Biochemist: The target is a DNA-binding transcriptional regulator of the ArsR family, from Nonomuraea.

Target sequence: MTALHPTREQIQLVEVLAALGHPVRAQIVRTLSAQPPDTEMFCGSVLPDVPKSTLTNHWRVLREAGVIVQRPEGRKLFITLRRADLDARFPGLLDLVVQESHAM

Starting minibinder: PTFRERIAWAARAYRLARRLLENLRGRPGYSAEEEREVFRQLRERFIEIAGSPEEADRLIAGYIGNDDAFLRQLEEVDAERRAAQ

This is the structural model for those sequences.
Amino acid sequence: MTALHPTREQIQLVEVLAALGHPVRAQIVRTLSAQPPDTEMFCGSVLPDVPKSTLTNHWRVLREAGVIVQRPEGRKLFITLRRADLDARFPGLLDLVVQESHAM
Amino acid sequence: PTFRERIAWAARAYRLARRLLENLRGRPGYSAEEEREVFRQLRERFIEIAGSPEEADRLIAGYIGNDDAFLRQLEEVDAERRAAQ
Repeated sequence: MTALHPTREQIQLVEVLAALGHPVRAQIVRTLSAQPPDTEMFCGSVLPDVPKSTLTNHWRVLREAGVIVQRPEGRKLFITLRRADLDARFPGLLDLVVQESHAM
Repeated sequence: PTFRERIAWAARAYRLARRLLENLRGRPGYSAEEEREVFRQLRERFIEIAGSPEEADRLIAGYIGNDDAFLRQLEEVDAERRAAQ
């Protein structure tokens, strides 16, 4: 099934906040944020110590909230943080997520 | 997920919202009405987990106070929930 991604204008703040409340999803965003802008990461490289079956649901929640883009390529799945969209809609949000993860 | 985990996740979302929206006040495009709607929706998520508006509001108030108060309120709600079992 082709994955659905909300447009920038369809991203809702409450859905993003709810998605980022989970510590694993916050850690995913922190990892992606540490990369240069527009970096694609193979999904298996993002949190290699977390089982893939556990991460499958987290990818879906982040995609549907508008936090990431999933790009299939062959049998692999590549993940990109939607930094430009999130910065345009919610300035400062990504910085706060990184700060919250480091605080506790 | 456990009750404590669900509450902790909702509390993190609420804290992010507070910090983000405090930074956005006064900027072009900011709307106090939109801020109220976001917090109303986040409160609804607490109500779903806590089982009542009164318990949800206690948890939110604890979060605003400090980490120790929040943790005590979370333990109280958890204990009351177990006692109702």

Structural biologist: All structures and binding effects here are predictions and may be mistaken.

Biochemist: Is changing the binder's glutamate 55 to alanine, in helix 3, bad news for binding?

Structural biologist: No, predicted binding rises, and this mutant becomes the reference, the best design so far and the one we build on. Neither residue makes a lasting contact with the target, so contacts don't explain the gain.

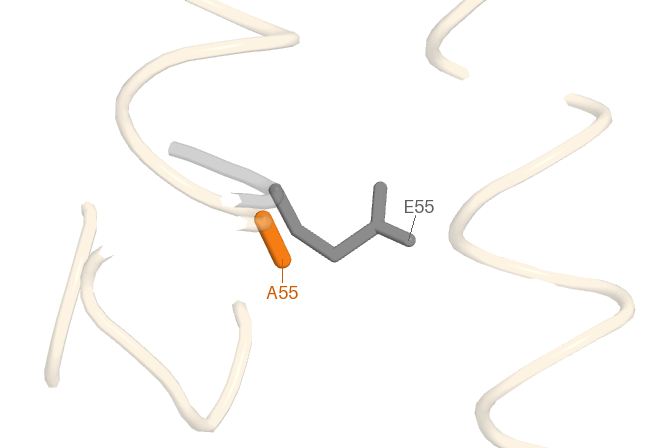
Glutamate 55 (gray) to alanine (orange), with no target residue (blue in close-ups) near enough to draw. Only one of the repeated predictions is pictured each time, with dashes for its possible hydrogen bonds; some don't hold up in repeat predictions, and the text doesn't count them.

Biochemist: Is binding preserved with leucine 16 to isoleucine, in helix 1?

Structural biologist: No, it's predicted to fall. Leucine rests against the target's Leu96, whereas isoleucine meets its Leu17 and Glu100 instead, and binder Arg45 leaves target Ala18. Both side chains are hydrophobic, so shape probably matters here.

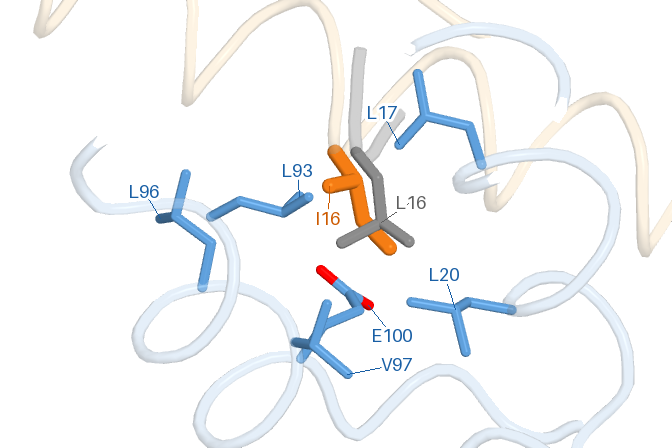
Leucine 16 to isoleucine, near target Leu17, Leu96 and Glu100.

Biochemist: True or false: with leucine 21 to tyrosine, in helix 1, the design no longer binds as well as the reference.

Structural biologist: False; it's predicted to bind far better and becomes the reference. Leucine has no stable partner on the target, while tyrosine reaches target Leu13. The longer aromatic side chain plausibly covers hydrophobic surface that leucine misses.

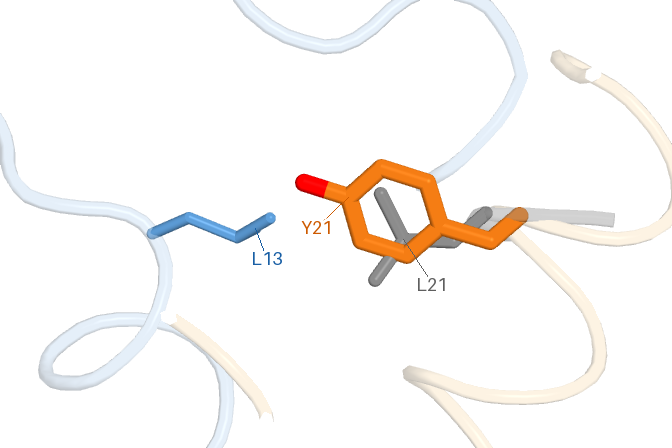
Leucine 21 to tyrosine, beside target Leu13.

Biochemist: Does complementarity improve on combining tryptophan 9 to histidine and asparagine 23 to methionine in helix 1 with glutamine 41 to leucine and leucine 42 to valine in helix 2?

Structural biologist: No, modelled binding worsens greatly. Histidine keeps tryptophan's target partners, Gly21 and His22, and adds Pro23. Methionine engages target Gly92 and Leu96, where asparagine only grazes Leu96. Position 41 stays against target Val14, but valine loses leucine's faint contact with target Leu17, and binder Arg45 loses its salt bridge to target Glu15. Smaller side chains at 9 and 42 may bury less surface, though no single substitution can be blamed.

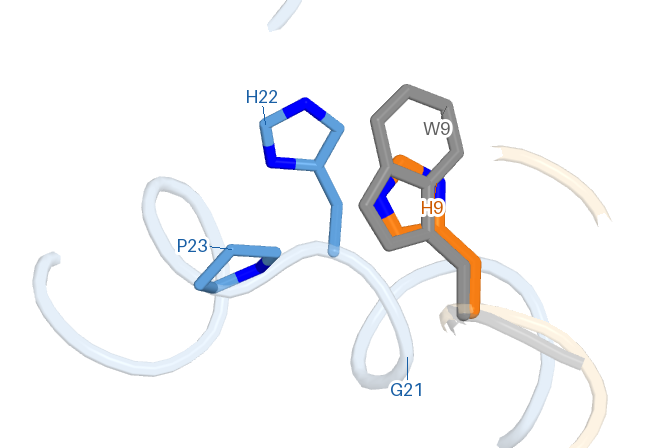
Tryptophan 9 to histidine, with target Gly21, His22 and Pro23.

Biochemist: Where does valine 38 to tryptophan, in helix 2, stand relative to the reference?

Structural biologist: Far behind in predicted binding. Valine sits against target Leu13, while the mutant can't be placed reliably on the target. The large ring may simply not fit.

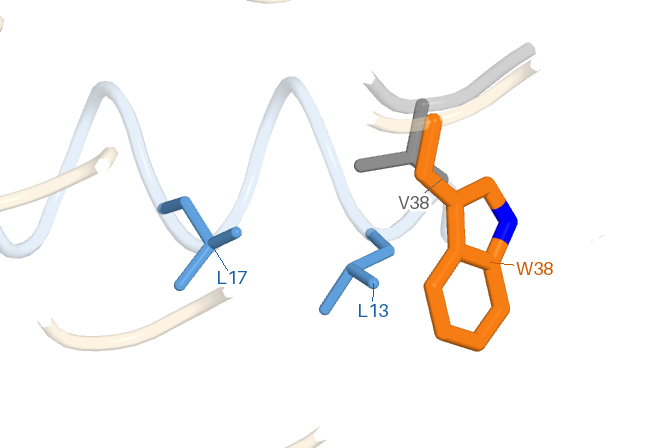
Valine 38 to tryptophan, with target Leu13 and Leu17.

Biochemist: Frankly, is arginine 12 to leucine, in helix 1, bad news?

Structural biologist: Yes, computed binding suffers badly. Arginine lies against target Gly21, hydrogen-bonds to its backbone and forms a salt bridge with target Glu100. Leucine trades all that for target Met104. Binder Arg15 and Leu16 pick up Glu100, but binder Arg45 loses its salt bridge. The site seems to prefer a long, positively charged side chain.

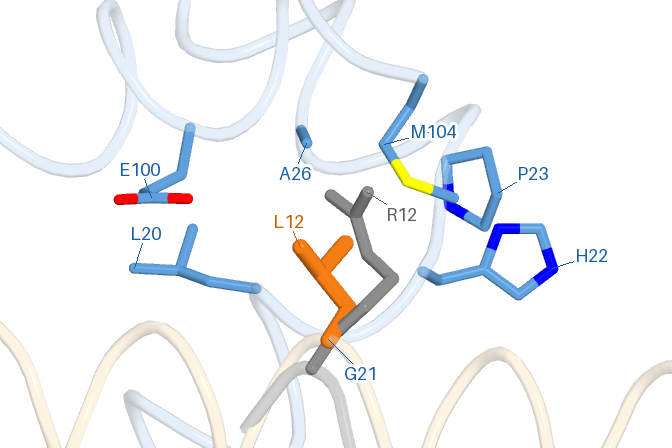
Arginine 12 to leucine, near target Gly21, Glu100 and Met104.

Biochemist: Is binding preserved in a mutant combining alanine 17 to glycine and asparagine 23 to arginine in helix 1, glutamate 44 to arginine in helix 2, and glycine 65 to alanine in helix 3?

Structural biologist: Preserved and improved, by prediction, so all four enter the reference. Arg23 settles against target Leu96, which asparagine only brushes. Position 17 still skims target Leu17, and 44 and 65 have no persistent target contact before or after. The binder's Leu16, Arg27 and Leu42 gain contacts with target Leu93, Pro91 and Leu17, respectively. That suggests closer seating overall, but the credit can't be divided.

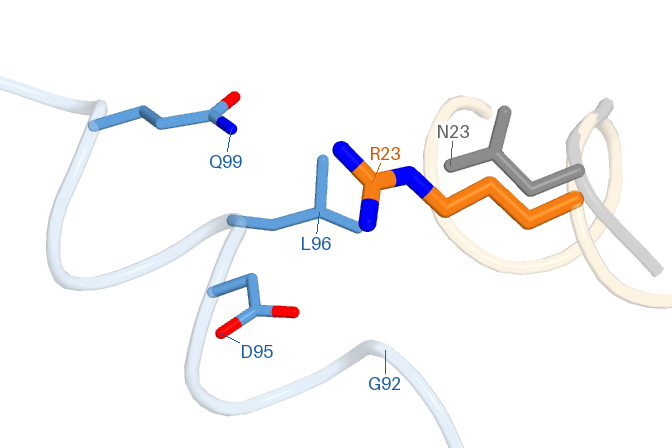
Asparagine 23 to arginine, with target Gly92, Asp95, Leu96 and Gln99.

Biochemist: True or false: leucine 16 to phenylalanine weakens binding.

Structural biologist: True, it's expected to bind less well. Leucine now nestles among the target's Leu17, Leu20, Leu93, Leu96 and Val97. Phenylalanine keeps only Leu20 and Val97 of those and adds Glu100, while binder Arg27 leaves target Pro91. Like isoleucine, it apparently has a poorer shape for this hydrophobic patch.

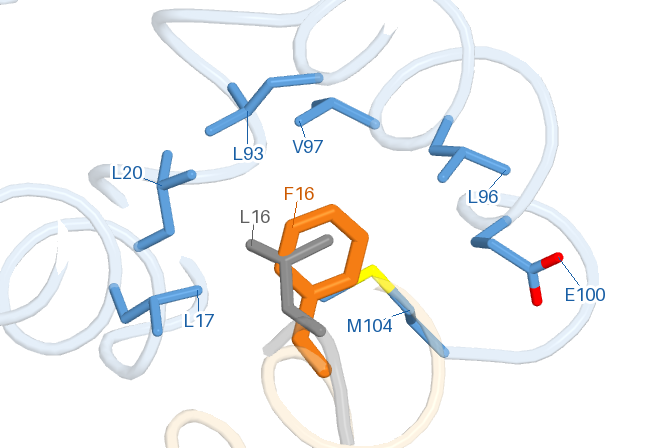
Leucine 16 to phenylalanine, among target Leu17, Leu20, Leu93, Leu96, Val97 and Glu100.

Biochemist: Does arginine 27 to isoleucine, in the loop after helix 1, improve complementarity?

Structural biologist: No, predicted binding is about unchanged, so the reference stays. Both residues lean on target Pro91, a contact that needs no charge.

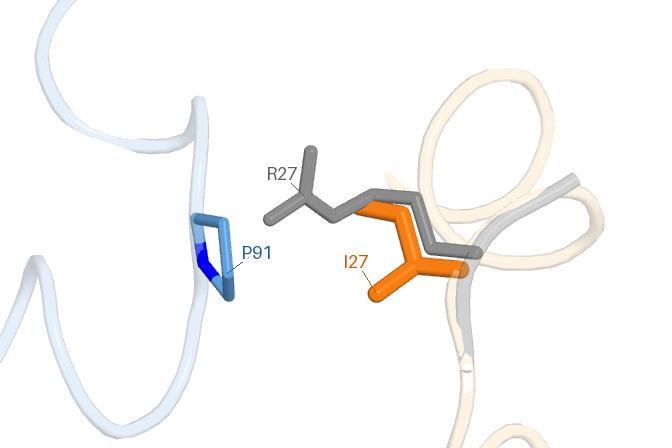
Arginine 27 to isoleucine, beside target Pro91.

Biochemist: Where does arginine 19 to lysine, in helix 1, stand?

Structural biologist: About level with the reference in the predictions. Either side chain lies against target Leu96, presumably through its hydrocarbon stem.

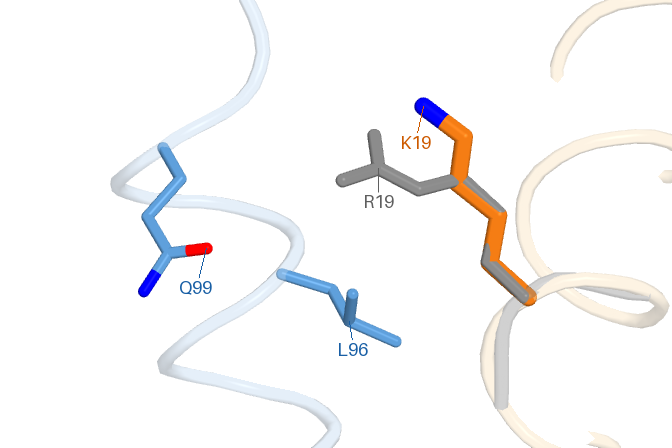
Arginine 19 to lysine, with target Leu96 and Gln99.

Biochemist: Is arginine 45 to methionine, in helix 2, bad news?

Structural biologist: No, the predicted effect is neutral. Methionine keeps the contact with target Ala18 but gives up the salt bridge to target Glu15, and binder Leu16 slips off target Leu93. That bridge seems to contribute little.

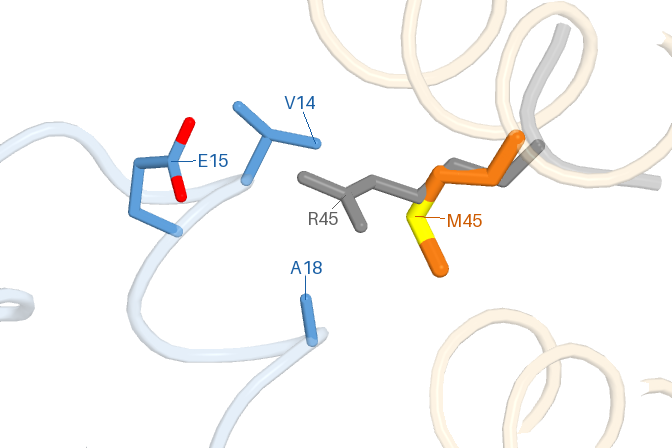
Arginine 45 to methionine, with target Val14, Glu15 and Ala18.

Biochemist: Is binding preserved with arginine 27 to asparagine?

Structural biologist: Yes, essentially, as modelled. The shorter loop residue loses target Pro91, while binder Arg23 gains a hydrogen bond to target Gln99. Either the proline contact is minor or the new bond offsets its loss.

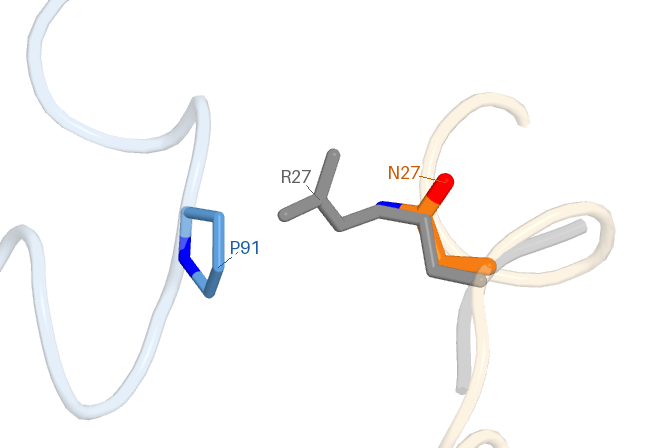
Arginine 27 to asparagine, with target Pro91.

Biochemist: True or false: with arginine 45 to valine, binding falls short of the reference.

Structural biologist: False; it's predicted to bind about as well. Valine holds neither of arginine's target partners, Glu15 and Ala18, suggesting that both contacts are dispensable.

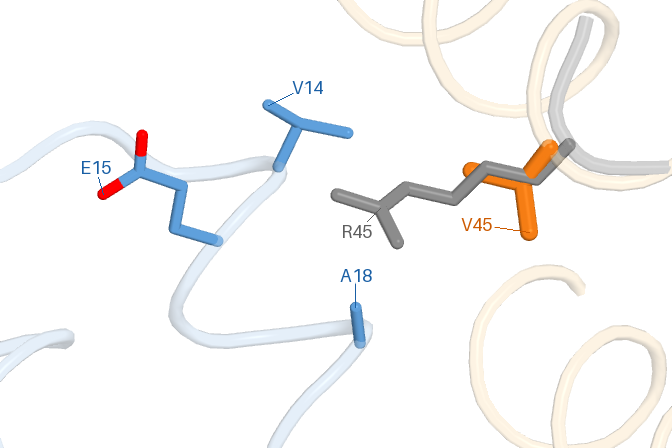
Arginine 45 to valine, with target Val14, Glu15 and Ala18.

Biochemist: Does arginine 12 to lysine improve the fit?

Structural biologist: No, computed binding stays about the same. Lysine remains against target Gly21 but loses the backbone hydrogen bond and the contact arginine now makes with target Pro23. Length and positive charge may therefore count for more than that bond.

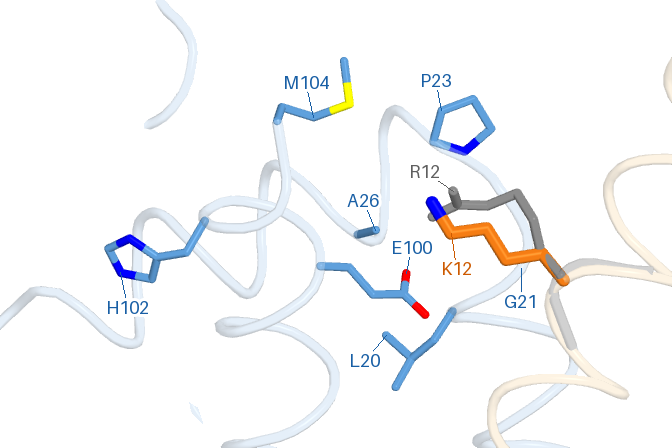
Arginine 12 to lysine, near target Gly21, Pro23 and Glu100.

Biochemist: How does arginine 19 to glycine compare with the reference?

Structural biologist: Roughly level in predicted binding. Glycine scarcely reaches arginine's partner, target Leu96. Binder Leu16 also loses target Leu17 and Leu93, and binder Leu20 loses target Leu96. The contacts don't explain why this is tolerated.

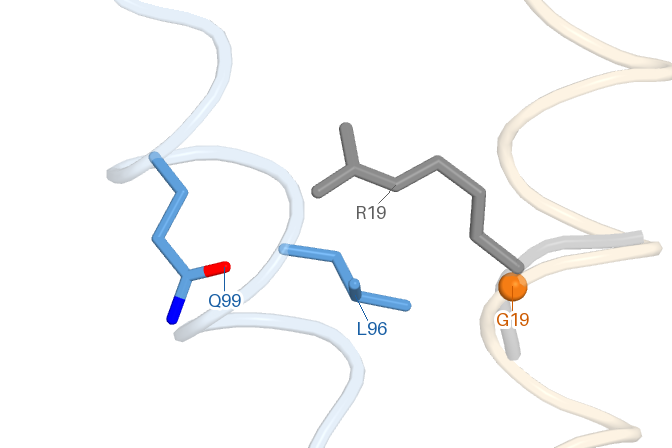
Arginine 19 to glycine, with target Leu96 and Gln99.

Biochemist: Does arginine 12 to valine spell trouble?

Structural biologist: Yes, predicted binding drops sharply. Valine touches target Gly21 and Met104 but lacks arginine's hydrogen bond and Pro23 contact. Binder Leu16 swaps target Leu17 and Leu93 for Glu100. Binder Arg19 gains a salt bridge to that glutamate, and binder Arg23 a hydrogen bond to target Gly92's backbone, yet these apparently can't replace a long, charged residue at 12.

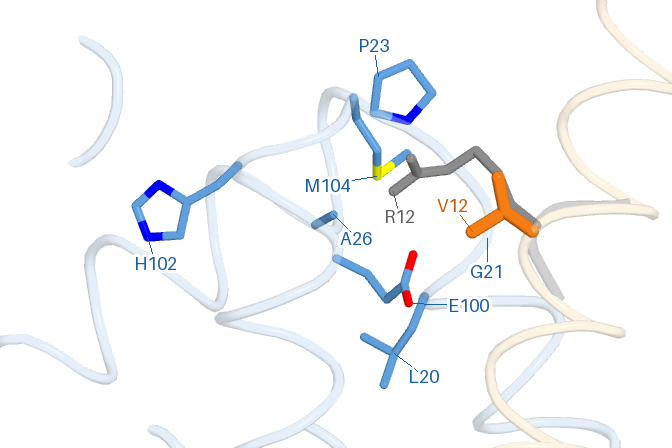
Arginine 12 to valine, near target Gly21, Pro23 and Met104.

Biochemist: Is binding preserved with arginine 12 to phenylalanine?

Structural biologist: No, it's reduced in the prediction. The ring leaves the target's Gly21 and Pro23 for its Leu20, Glu100, Ser101 and Met104. Binder Trp9 gains target Gly21, Ala26 and Met104, while binder Ala13, Leu16 and Leu42 lose target Leu17, Leu93 and Val14, respectively. The new packing may partly offset the missing charge, making the loss milder than with leucine or valine.

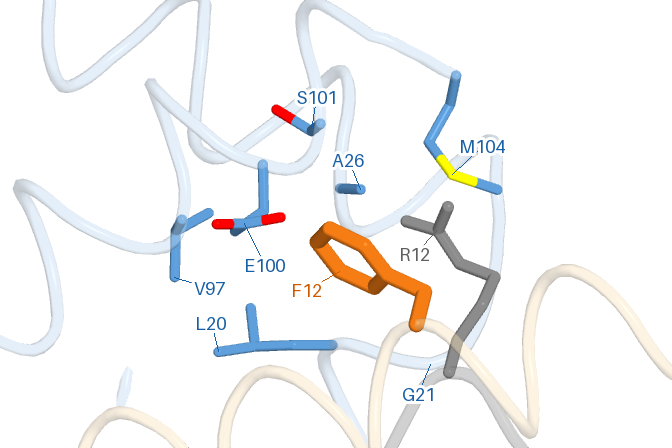
Arginine 12 to phenylalanine, with target Leu20, Glu100, Ser101 and Met104.

Biochemist: True or false: arginine 19 to glutamate leaves binding weaker.

Structural biologist: False; modelled binding is about equal, and the reference stays. Glutamate meets target Leu96 as arginine does, so charge seems unimportant here.

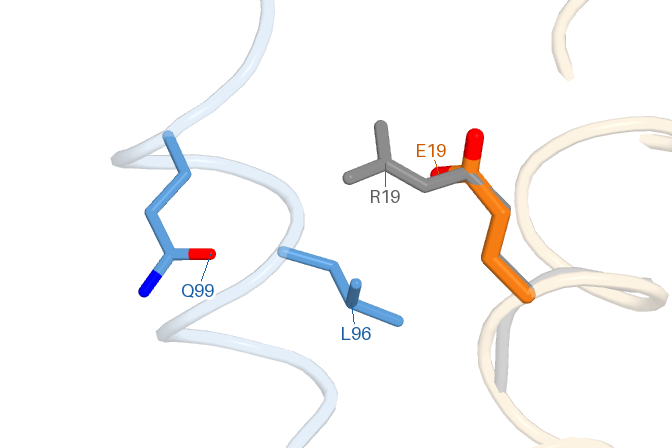
Arginine 19 to glutamate, with target Leu96 and Gln99.

Biochemist: Which design is best overall?

Structural biologist: The current reference, predicted to bind far better than the start. It carries glutamate 55 to alanine, leucine 21 to tyrosine, and the jointly introduced Gly17, Arg23, Arg44 and Ala65.

Final sequence: PTFRERIAWAARAYRLGRRLYERLRGRPGYSAEEEREVFRQLRRRFIEIAGSPEAADRLIAGYIANDDAFLRQLEEVDAERRAAQ

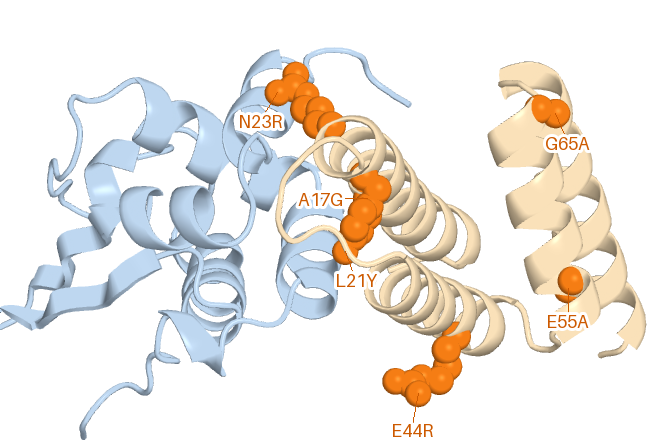
The final complex, with the target pale blue, the binder pale orange and side chains that differ from the start as orange spheres.

Biochemist: So what does this target want from a binder?

Structural biologist: The predictions favor well-fitted hydrophobic side chains from helices 1 and 2 over the target's Leu13, Val14, Leu17, Leu20, Leu93, Leu96 and Val97. On the binder, that means leucine at 16, tyrosine at 21 and a compact valine at 38, plus a long, positive arginine or lysine at 12, beside target Gly21. Binder Trp9, Ala13, Leu20, Arg23, Gln41 and Leu42 also line the interface, and Arg15 pairs with target Glu100, though their individual contributions remain unresolved. Binder positions 19, 27 and 45 tolerate varied chemistry. The predictions argue against hydrophobic replacements at 12, isoleucine or phenylalanine at 16, tryptophan at 38, and the combination of His9, Met23, Leu41 and Val42.